# Designing a minibinder against MutT

The target is the DNA mismatch repair protein MutT from Bacillales.

Target sequence: MEEWRGAAGVCINEKSELLMVLQGAPDERRTWSVPSGGKELNETFEDCCMREIEEETGYKTEIIKKMKVKKRKYEEYNISAEVHYFLVKIIGGTRSIQDPDQLIHGIAWKNVQEIKELELSFPEDREFLIECIMK

Starting binder sequence: MTKDQRLLKSLVKMLEDHFPDISDEQFKIGKSFVKQGESITEEELKELLRVLSKYFKLIFFIR

In silico complex, binder last:
Amino acid sequence: MEEWRGAAGVCINEKSELLMVLQGAPDERRTWSVPSGGKELNETFEDCCMREIEEETGYKTEIIKKMKVKKRKYEEYNISAEVHYFLVKIIGGTRSIQDPDQLIHGIAWKNVQEIKELELSFPEDREFLIECIMK
Amino acid sequence: MTKDQRLLKSLVKMLEDHFPDISDEQFKIGKSFVKQGESITEEELKELLRVLSKYFKLIFFIR
Repeated sequence: MEEWRGAAGVCINEKSELLMVLQGAPDERRTWSVPSGGKELNETFEDCCMREIEEETGYKTEIIKKMKVKKRKYEEYNISAEVHYFLVKIIGGTRSIQDPDQLIHGIAWKNVQEIKELELSFPEDREFLIECIMK
Repeated sequence: MTKDQRLLKSLVKMLEDHFPDISDEQFKIGKSFVKQGESITEEELKELLRVLSKYFKLIFFIR
């Protein structure tokens, strides 16, 4: 089974809002997610997380701690996906979409009530993300 | 085939099923490698995996 590996960042501000991006292909439905992406060769999962946040939001971050590992199998395609989630804090940068592939269309801070109703790219994360904010 | 080439083949198949109308040049190159056996450099493979991974994360994981 072929392995796809990635990382995602959980960033919560002082107003208990989660940093999220609106993503989608040009002619496809757009959905909300925490900043995330695929790991490149010769980088750690932590490096991947920080790089993807900067690419998608412009913010520079540092890792606080590892939150969880999500694994999914796509048997039809012989793919196993493994995504590492990290709690992060902003240490610099400015809000900017630096996505050369034009798949990121918005950046926003979302509160718990909004997350309950948002169309998420990964709906299975909804409860986890709400828990992260309310801890 | 190398591990990365096998992953590319799997990603191309998945993306063809979920994003059949993608006109991205890297996706066309990926299809040519998989379907026509065209050679691929290390640099091309790295870029294809990067681009196709961006599309892969857009697919819902729930089902």

All structures and binding effects here are computed rather than measured, and may be mistaken.

## Helix 3 and the tail

The first step changes binder leucine 58 to glycine, and binding is predicted to be impaired. From helix 3, Leu58 lies against target Gln23, Gly24, Ala25 and Leu103, whereas glycine only grazes Gln23. Removing the side chain probably leaves this patch uncovered. The starting design remains the current lead.

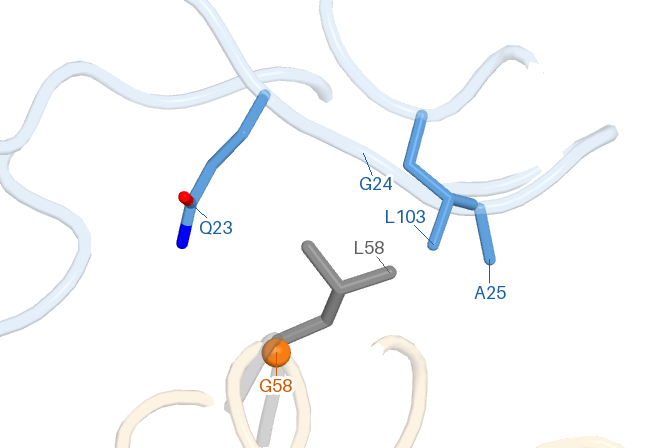
Binder leucine 58 to glycine, with the old side chain in gray, the new residue in orange, and target Gln23, Gly24, Ala25 and Leu103 in blue. Here and below, any dashes link polar atoms that lie close in one sampled model; the text follows the consensus of the predictions, so the two can differ.

The phenylalanine 61 to tyrosine variant shows essentially unchanged predicted binding. This residue in the binder's tail moves from target Tyr74 to Ser121 and Pro123, apparently trading one resting place for a comparable one. The change is not kept.

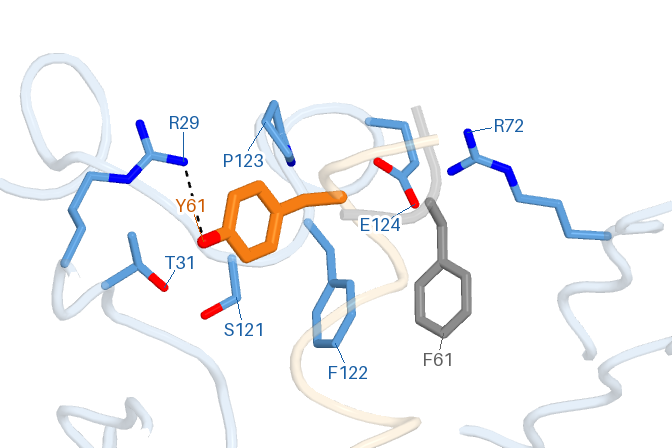
Binder phenylalanine 61 to tyrosine, with target Arg72, Ser121, Phe122 and Pro123.

Introduced into helix 3 of the binder, phenylalanine 56 to leucine gives a lower computed affinity. Phe56 spans target Trp4, Tyr74, Ile79 and Ala81, but leucine reaches only Trp4. This hydrophobic patch seems to need the breadth of a ring, and Phe56 stays.

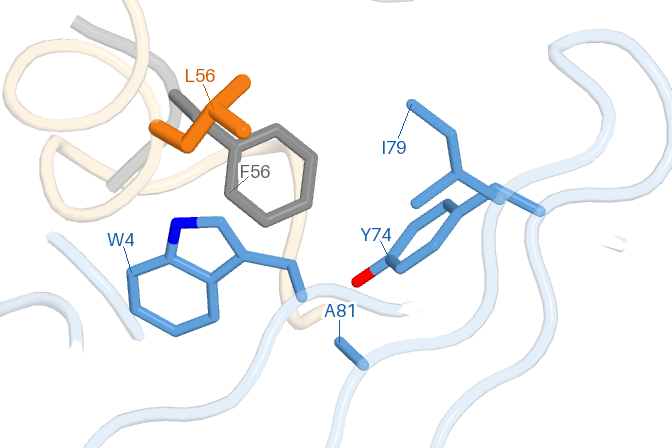
Binder phenylalanine 56 to leucine, with target Trp4, Tyr74, Ile79 and Ala81.

## Helix 1 and target Tyr77

With binder serine 10 to alanine and methionine 14 to leucine, affinity is estimated to be higher than that of the current lead. Ala10 gives up a hydrogen bond to the backbone of target Tyr77 but still touches Ile79. Leu14 keeps methionine's contacts with target Tyr74 and Tyr77 and adds Ile79. Better nonpolar packing may outweigh the lost bond, though neither change can be credited alone. Both are carried forward.

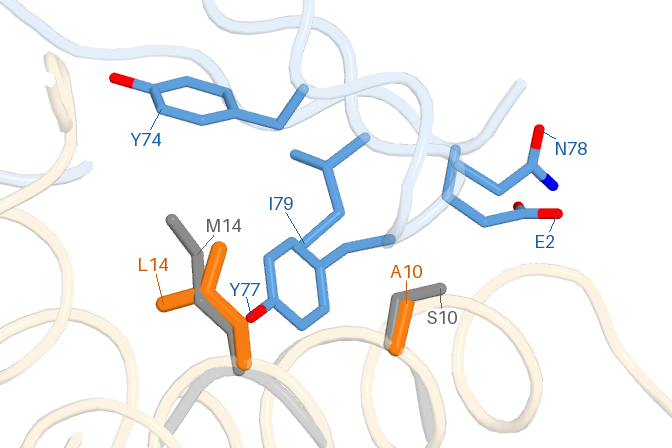
Binder serine 10 to alanine and methionine 14 to leucine, with target Tyr74, Tyr77 and Ile79.

When binder lysine 13 changes to isoleucine, predicted binding is severely impaired. Lys13 rests against target Tyr77, where its long, flexible chain may fit better than a branched one. The variant cannot be placed reliably on the target, so the cause is uncertain, and Lys13 stays.

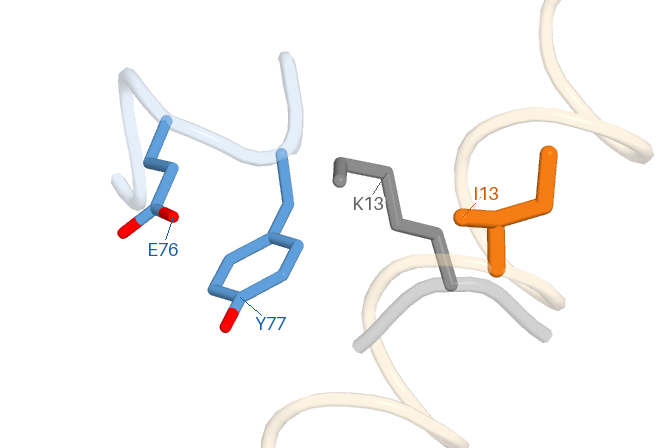
Binder lysine 13 to isoleucine, overlaid on the earlier design's pose, with target Glu76 and Tyr77.

## The tail and the target's strands

The phenylalanine 60 to isoleucine variant shows improved binding in the model. In the current lead, binder Phe60 contacts target Trp4, Val83 and Phe122. Isoleucine keeps Trp4 and Phe122 and exchanges Val83 for Tyr74 and Ala81, suggesting that a compact hydrophobic group sits better against these strands. The change is carried forward.

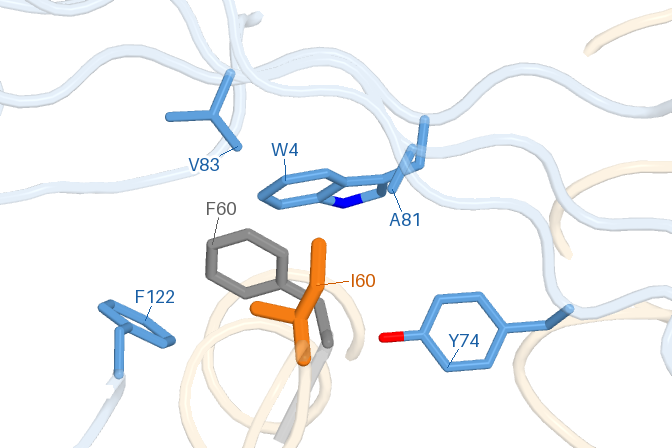
Binder phenylalanine 60 to isoleucine, with target Trp4, Tyr74, Ala81, Val83 and Phe122.

Introduced further along the binder's tail, isoleucine 62 to serine improves the predicted affinity. Ile62 leans on target Ser121, while serine only brushes Arg72, Ser121 and Phe122. However, binder Ile60 gains a backbone hydrogen bond to target Arg72, and binder Lys57 gains contact with target Trp4. A small polar residue may let the tail settle along the strand. This variant becomes the current lead.

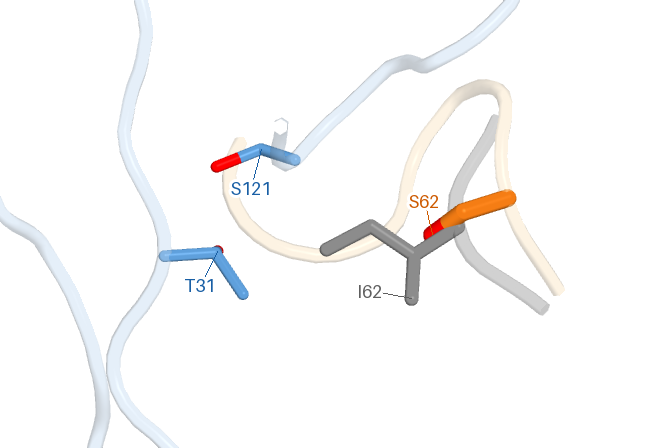
Binder isoleucine 62 to serine, with target Thr31 and Ser121.

## The central patches and their surroundings

With binder aspartate 21 to asparagine and lysine 35 to tyrosine, affinity is estimated to be lower than that of the current lead. These positions, in a loop and helix 2 respectively, have no lasting target contact before or after. Binder Leu14 loses target Ile79 and binder Lys57 loses target Trp4, but the contacts do not reveal why. Neither change is kept.

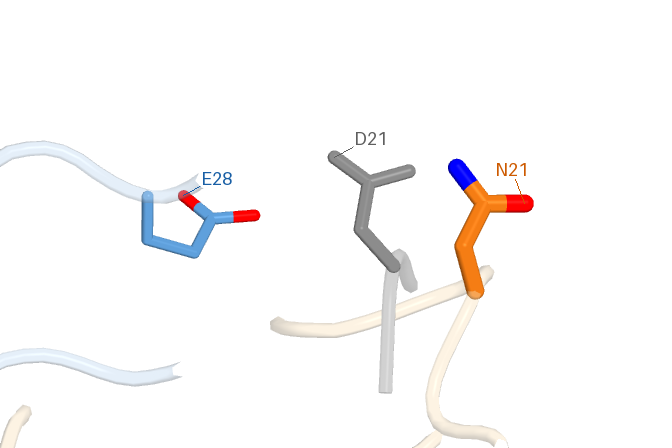
Binder aspartate 21 to asparagine, with target Glu28.

Binding under the paired binder changes lysine 13 to isoleucine and isoleucine 59 to phenylalanine is predicted to be impaired. Here Ile13 does rest on target Tyr77, and Phe59 in helix 3 turns a glancing contact with target Tyr74 into a fuller one. Binder Ile60, however, loses its backbone hydrogen bonds to target Arg72 and Tyr74, which may cost more than the ring adds. Ile13 is also unfavorable alone, so the loss cannot be pinned on Phe59. Both are dropped.

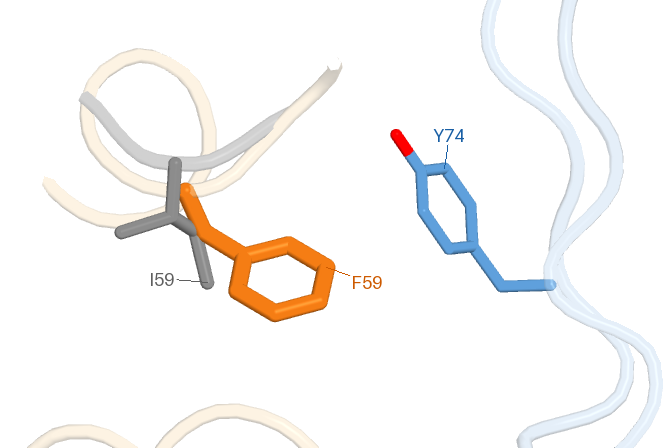
Binder isoleucine 59 to phenylalanine, with target Tyr74.

The tyrosine 55 to histidine variant shows greatly reduced predicted binding. On binder helix 3, Tyr55 covers target Ala25 and Leu103, while the smaller, more polar histidine reaches only Leu103. Binder Ile60 again loses its backbone bonds, although binder Phe61 gains one to target Tyr74. Poorer coverage and a shifted tail may both contribute, and Tyr55 stays.

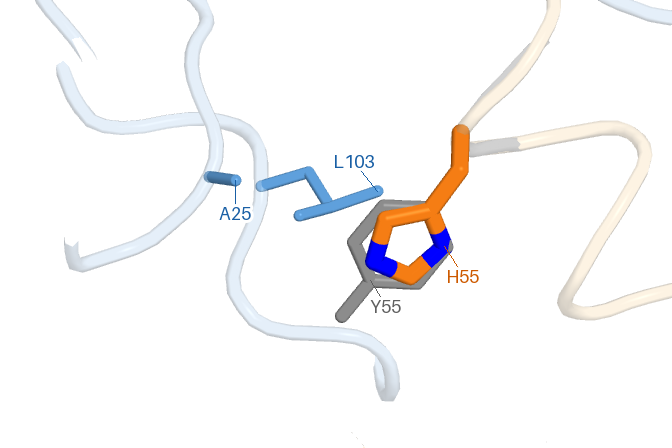
Binder tyrosine 55 to histidine, with target Ala25 and Leu103.

Introduced into the binder, phenylalanine 56 to glutamate gives a severely compromised computed affinity. No dependable bound arrangement emerges. Placing a charge where the ring meets target Trp4, Tyr74 and Ala81 is probably costly, and like leucine, glutamate lacks a broad aromatic face. Phe56 is retained.

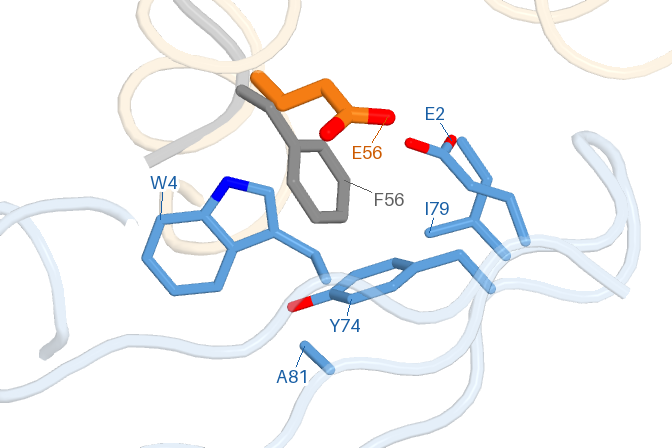
Binder phenylalanine 56 to glutamate, with target Trp4, Tyr74, Ile79 and Ala81.

## Helix 2 and the loops

The glutamine 26 to tyrosine variant's affinity is estimated to be close to that of the current lead. Neither side chain engages the target steadily from binder helix 2, so the ring presumably has nothing to cover. The lead is unchanged.

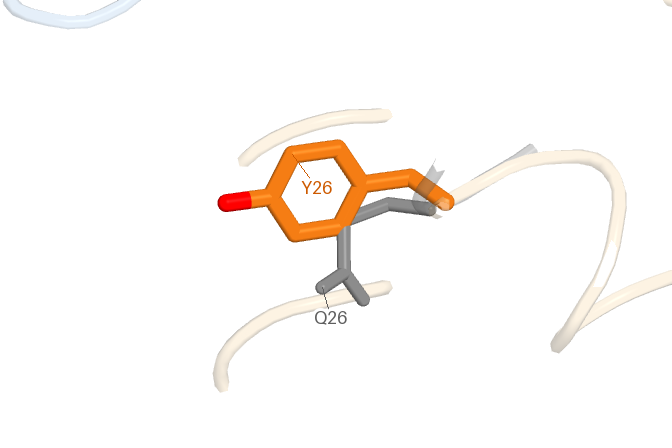
Binder glutamine 26 to tyrosine, with no target residue near enough to draw.

With binder phenylalanine 19 to valine and serine 62 to glycine, binding is expected to be impaired. The loop residue Phe19 touches target Ala25 and Glu28, and valine keeps only Glu28. Gly62 makes the same faint contacts as serine. Lost packing or a floppier tail could be responsible, but this step does not separate them. Neither change is kept.

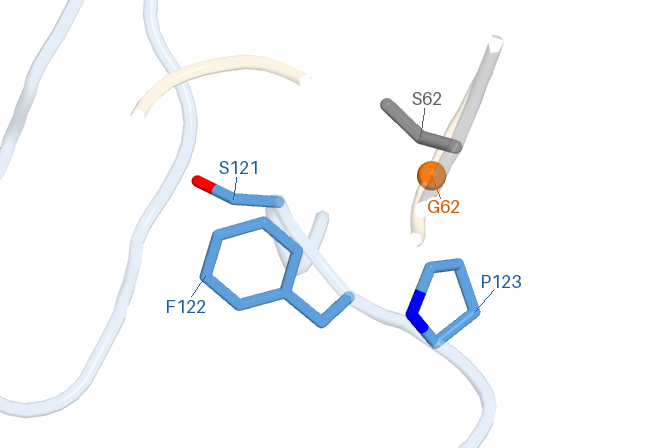
Binder serine 62 to glycine, with target Ser121, Phe122 and Pro123.

The serine 32 to lysine variant shows about the same modelled binding. This position in binder helix 2 has no persistent target contact in either form, so the added charge appears to find no partner. Ser32 stays.

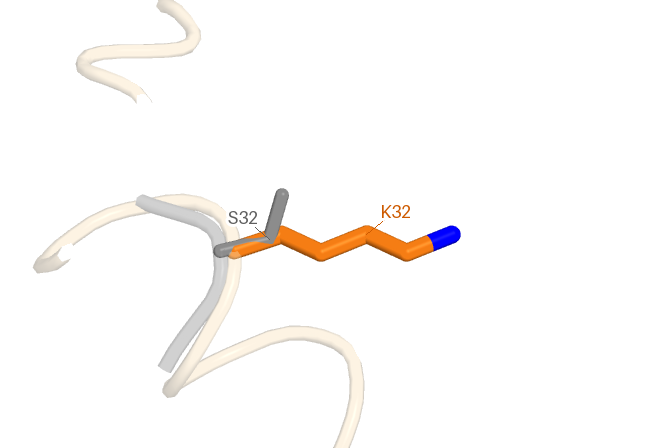
Binder serine 32 to lysine, with no target residue within drawing range.

## The faces and edges of helices 1 and 3

Introduced together into the binder, arginine 6 to lysine and lysine 57 to arginine give a far lower predicted affinity. Lys6 still touches target Glu2 but loses the salt bridge. Arg57 keeps the hydrogen bonds to target Gln23 and the Ser36 backbone and the salt bridge with Glu56, yet loses Trp4. The tail also loses the Ile60 backbone bond to target Arg72 and Phe61's contact with target Phe122. Charge is conserved, so shape and reach probably matter at one or both positions. Both changes are dropped.

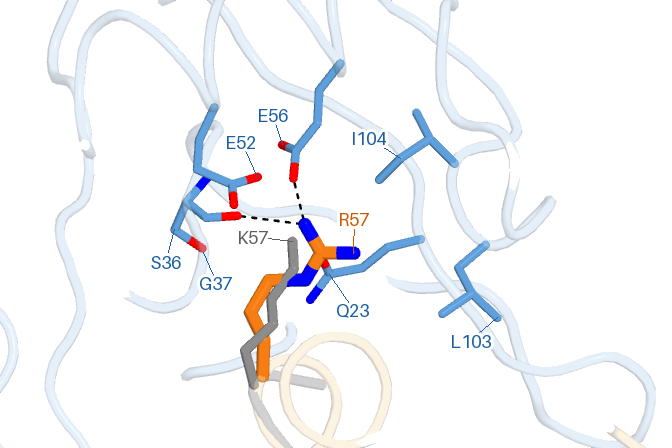
Binder lysine 57 to arginine, with target Gln23, Ser36 and Glu56.

The leucine 11 to phenylalanine variant's affinity is estimated to be much lower than that of the current lead. Either side chain reaches target Trp4 and Ile79 from binder helix 1, but binder Ser53 loses its packing against Trp4, and binder Ile60 its backbone bond to target Arg72. Binder Lys54 trades a salt bridge with target Glu52 for bridges with Asp99 and Asp101. The bulkier ring may push the binder out of position, and Leu11 stays.

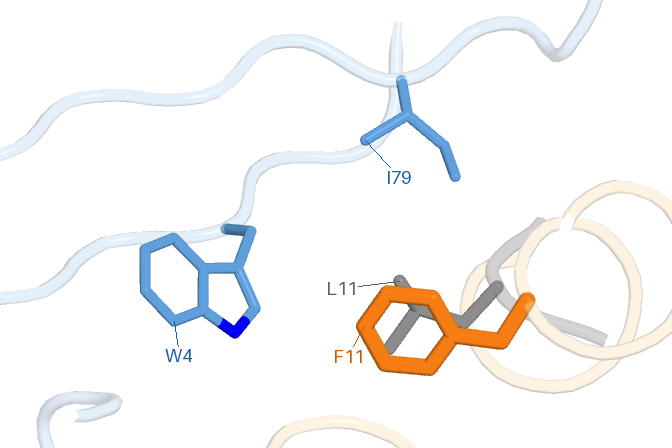
Binder leucine 11 to phenylalanine, with target Trp4 and Ile79.

Under binder leucine 14 to tyrosine and leucine 58 to phenylalanine, predicted binding is sharply impaired. Tyr14 keeps target Tyr77 but loses Tyr74 and Ile79, while Phe58 exchanges target Gly24 and Ala25 for Ile104. Binder Lys54 also loses its salt bridges with target Glu52 and Glu55. Either ring, or both, may be too large for its site. Neither is kept.

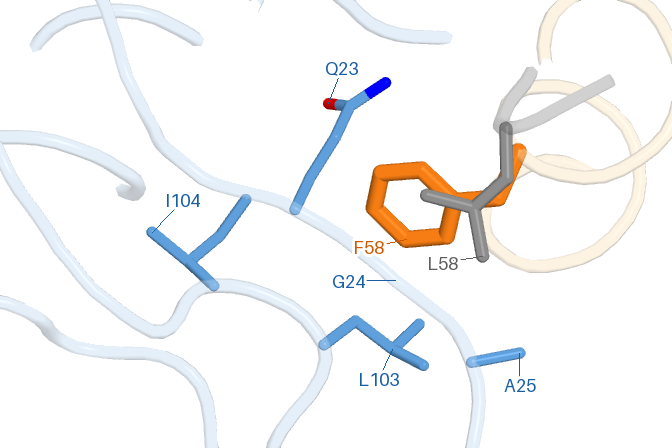
Binder leucine 58 to phenylalanine, with target Gln23, Gly24, Ala25, Leu103 and Ile104.

The leucine 14 to valine variant shows reduced computed binding. Binder Val14 touches target Tyr77 but no longer Tyr74 or Ile79. Valine is shorter and less suited to a helix, and since the larger tyrosine misses the same residues, shape seems to matter more than bulk. Leu14 stays.

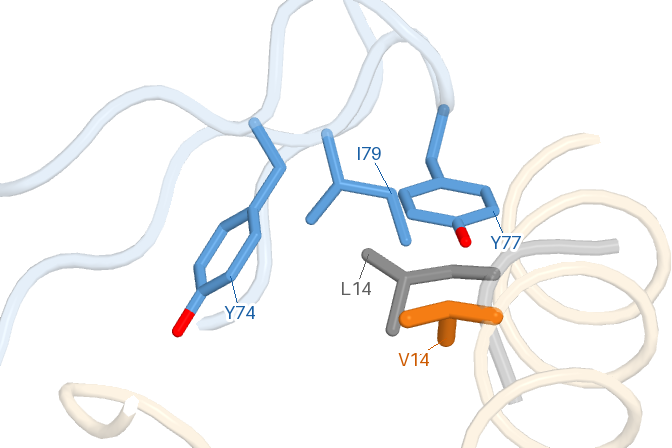
Binder leucine 14 to valine, with target Tyr74, Tyr77 and Ile79.

Introduced into a binder loop, aspartate 24 to asparagine leaves the predicted affinity roughly conserved. Neither residue holds a target contact, and a new backbone hydrogen bond from binder Ile59 to target Tyr74 brings no evident benefit. The change is not kept.

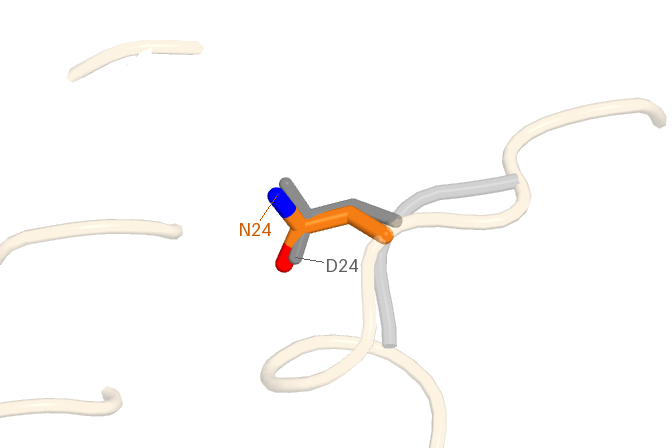
Binder aspartate 24 to asparagine, with no target residue close enough to show.

## The whole interface

The best design carries serine 10 to alanine, methionine 14 to leucine, phenylalanine 60 to isoleucine and isoleucine 62 to serine. It is predicted to bind far better than the start, with a confidently modelled interface.

Final binder sequence: MTKDQRLLKALVKLLEDHFPDISDEQFKIGKSFVKQGESITEEELKELLRVLSKYFKLIIFSR

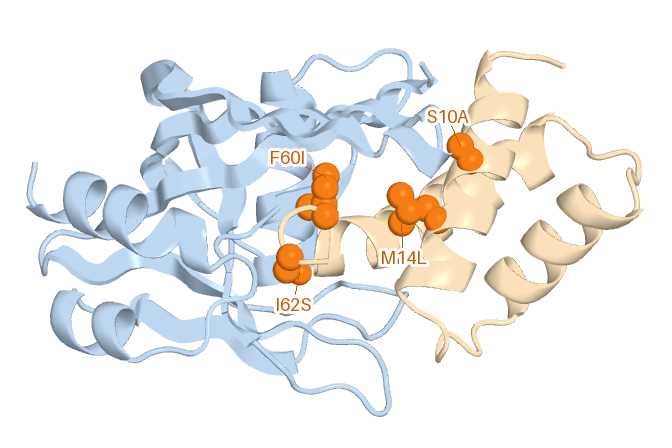
The final complex, with the target in pale blue, the binder in pale orange and side chains that differ from the start as orange spheres.

The predictions favor a closely fitted hydrophobic center over target Trp4, Tyr74, Tyr77, Ile79 and Ala81. On the binder, that means an aromatic ring at 56, leucine at 11, isoleucine at 60, and leucine at 14 together with alanine at 10. Binder Tyr55 and Leu58 cover a neighboring patch at target Ala25 and Leu103.

Around these patches, the favored binder keeps Lys13 against target Tyr77, and its Arg6, Arg50, Lys54 and Lys57 pair with target Glu2, Asp101, Glu52/Glu55 and Glu56 respectively. Serine at binder position 62 appears to help the tail's backbone bond along the target strand carrying Arg72 and Tyr74.

The predictions argue against shrinking binder residues 14, 55, 56 or 58, putting glutamate at 56 or isoleucine at 13, enlarging 11, or assuming that lysine and arginine are interchangeable. The changes tried away from the interface offer no predicted gain.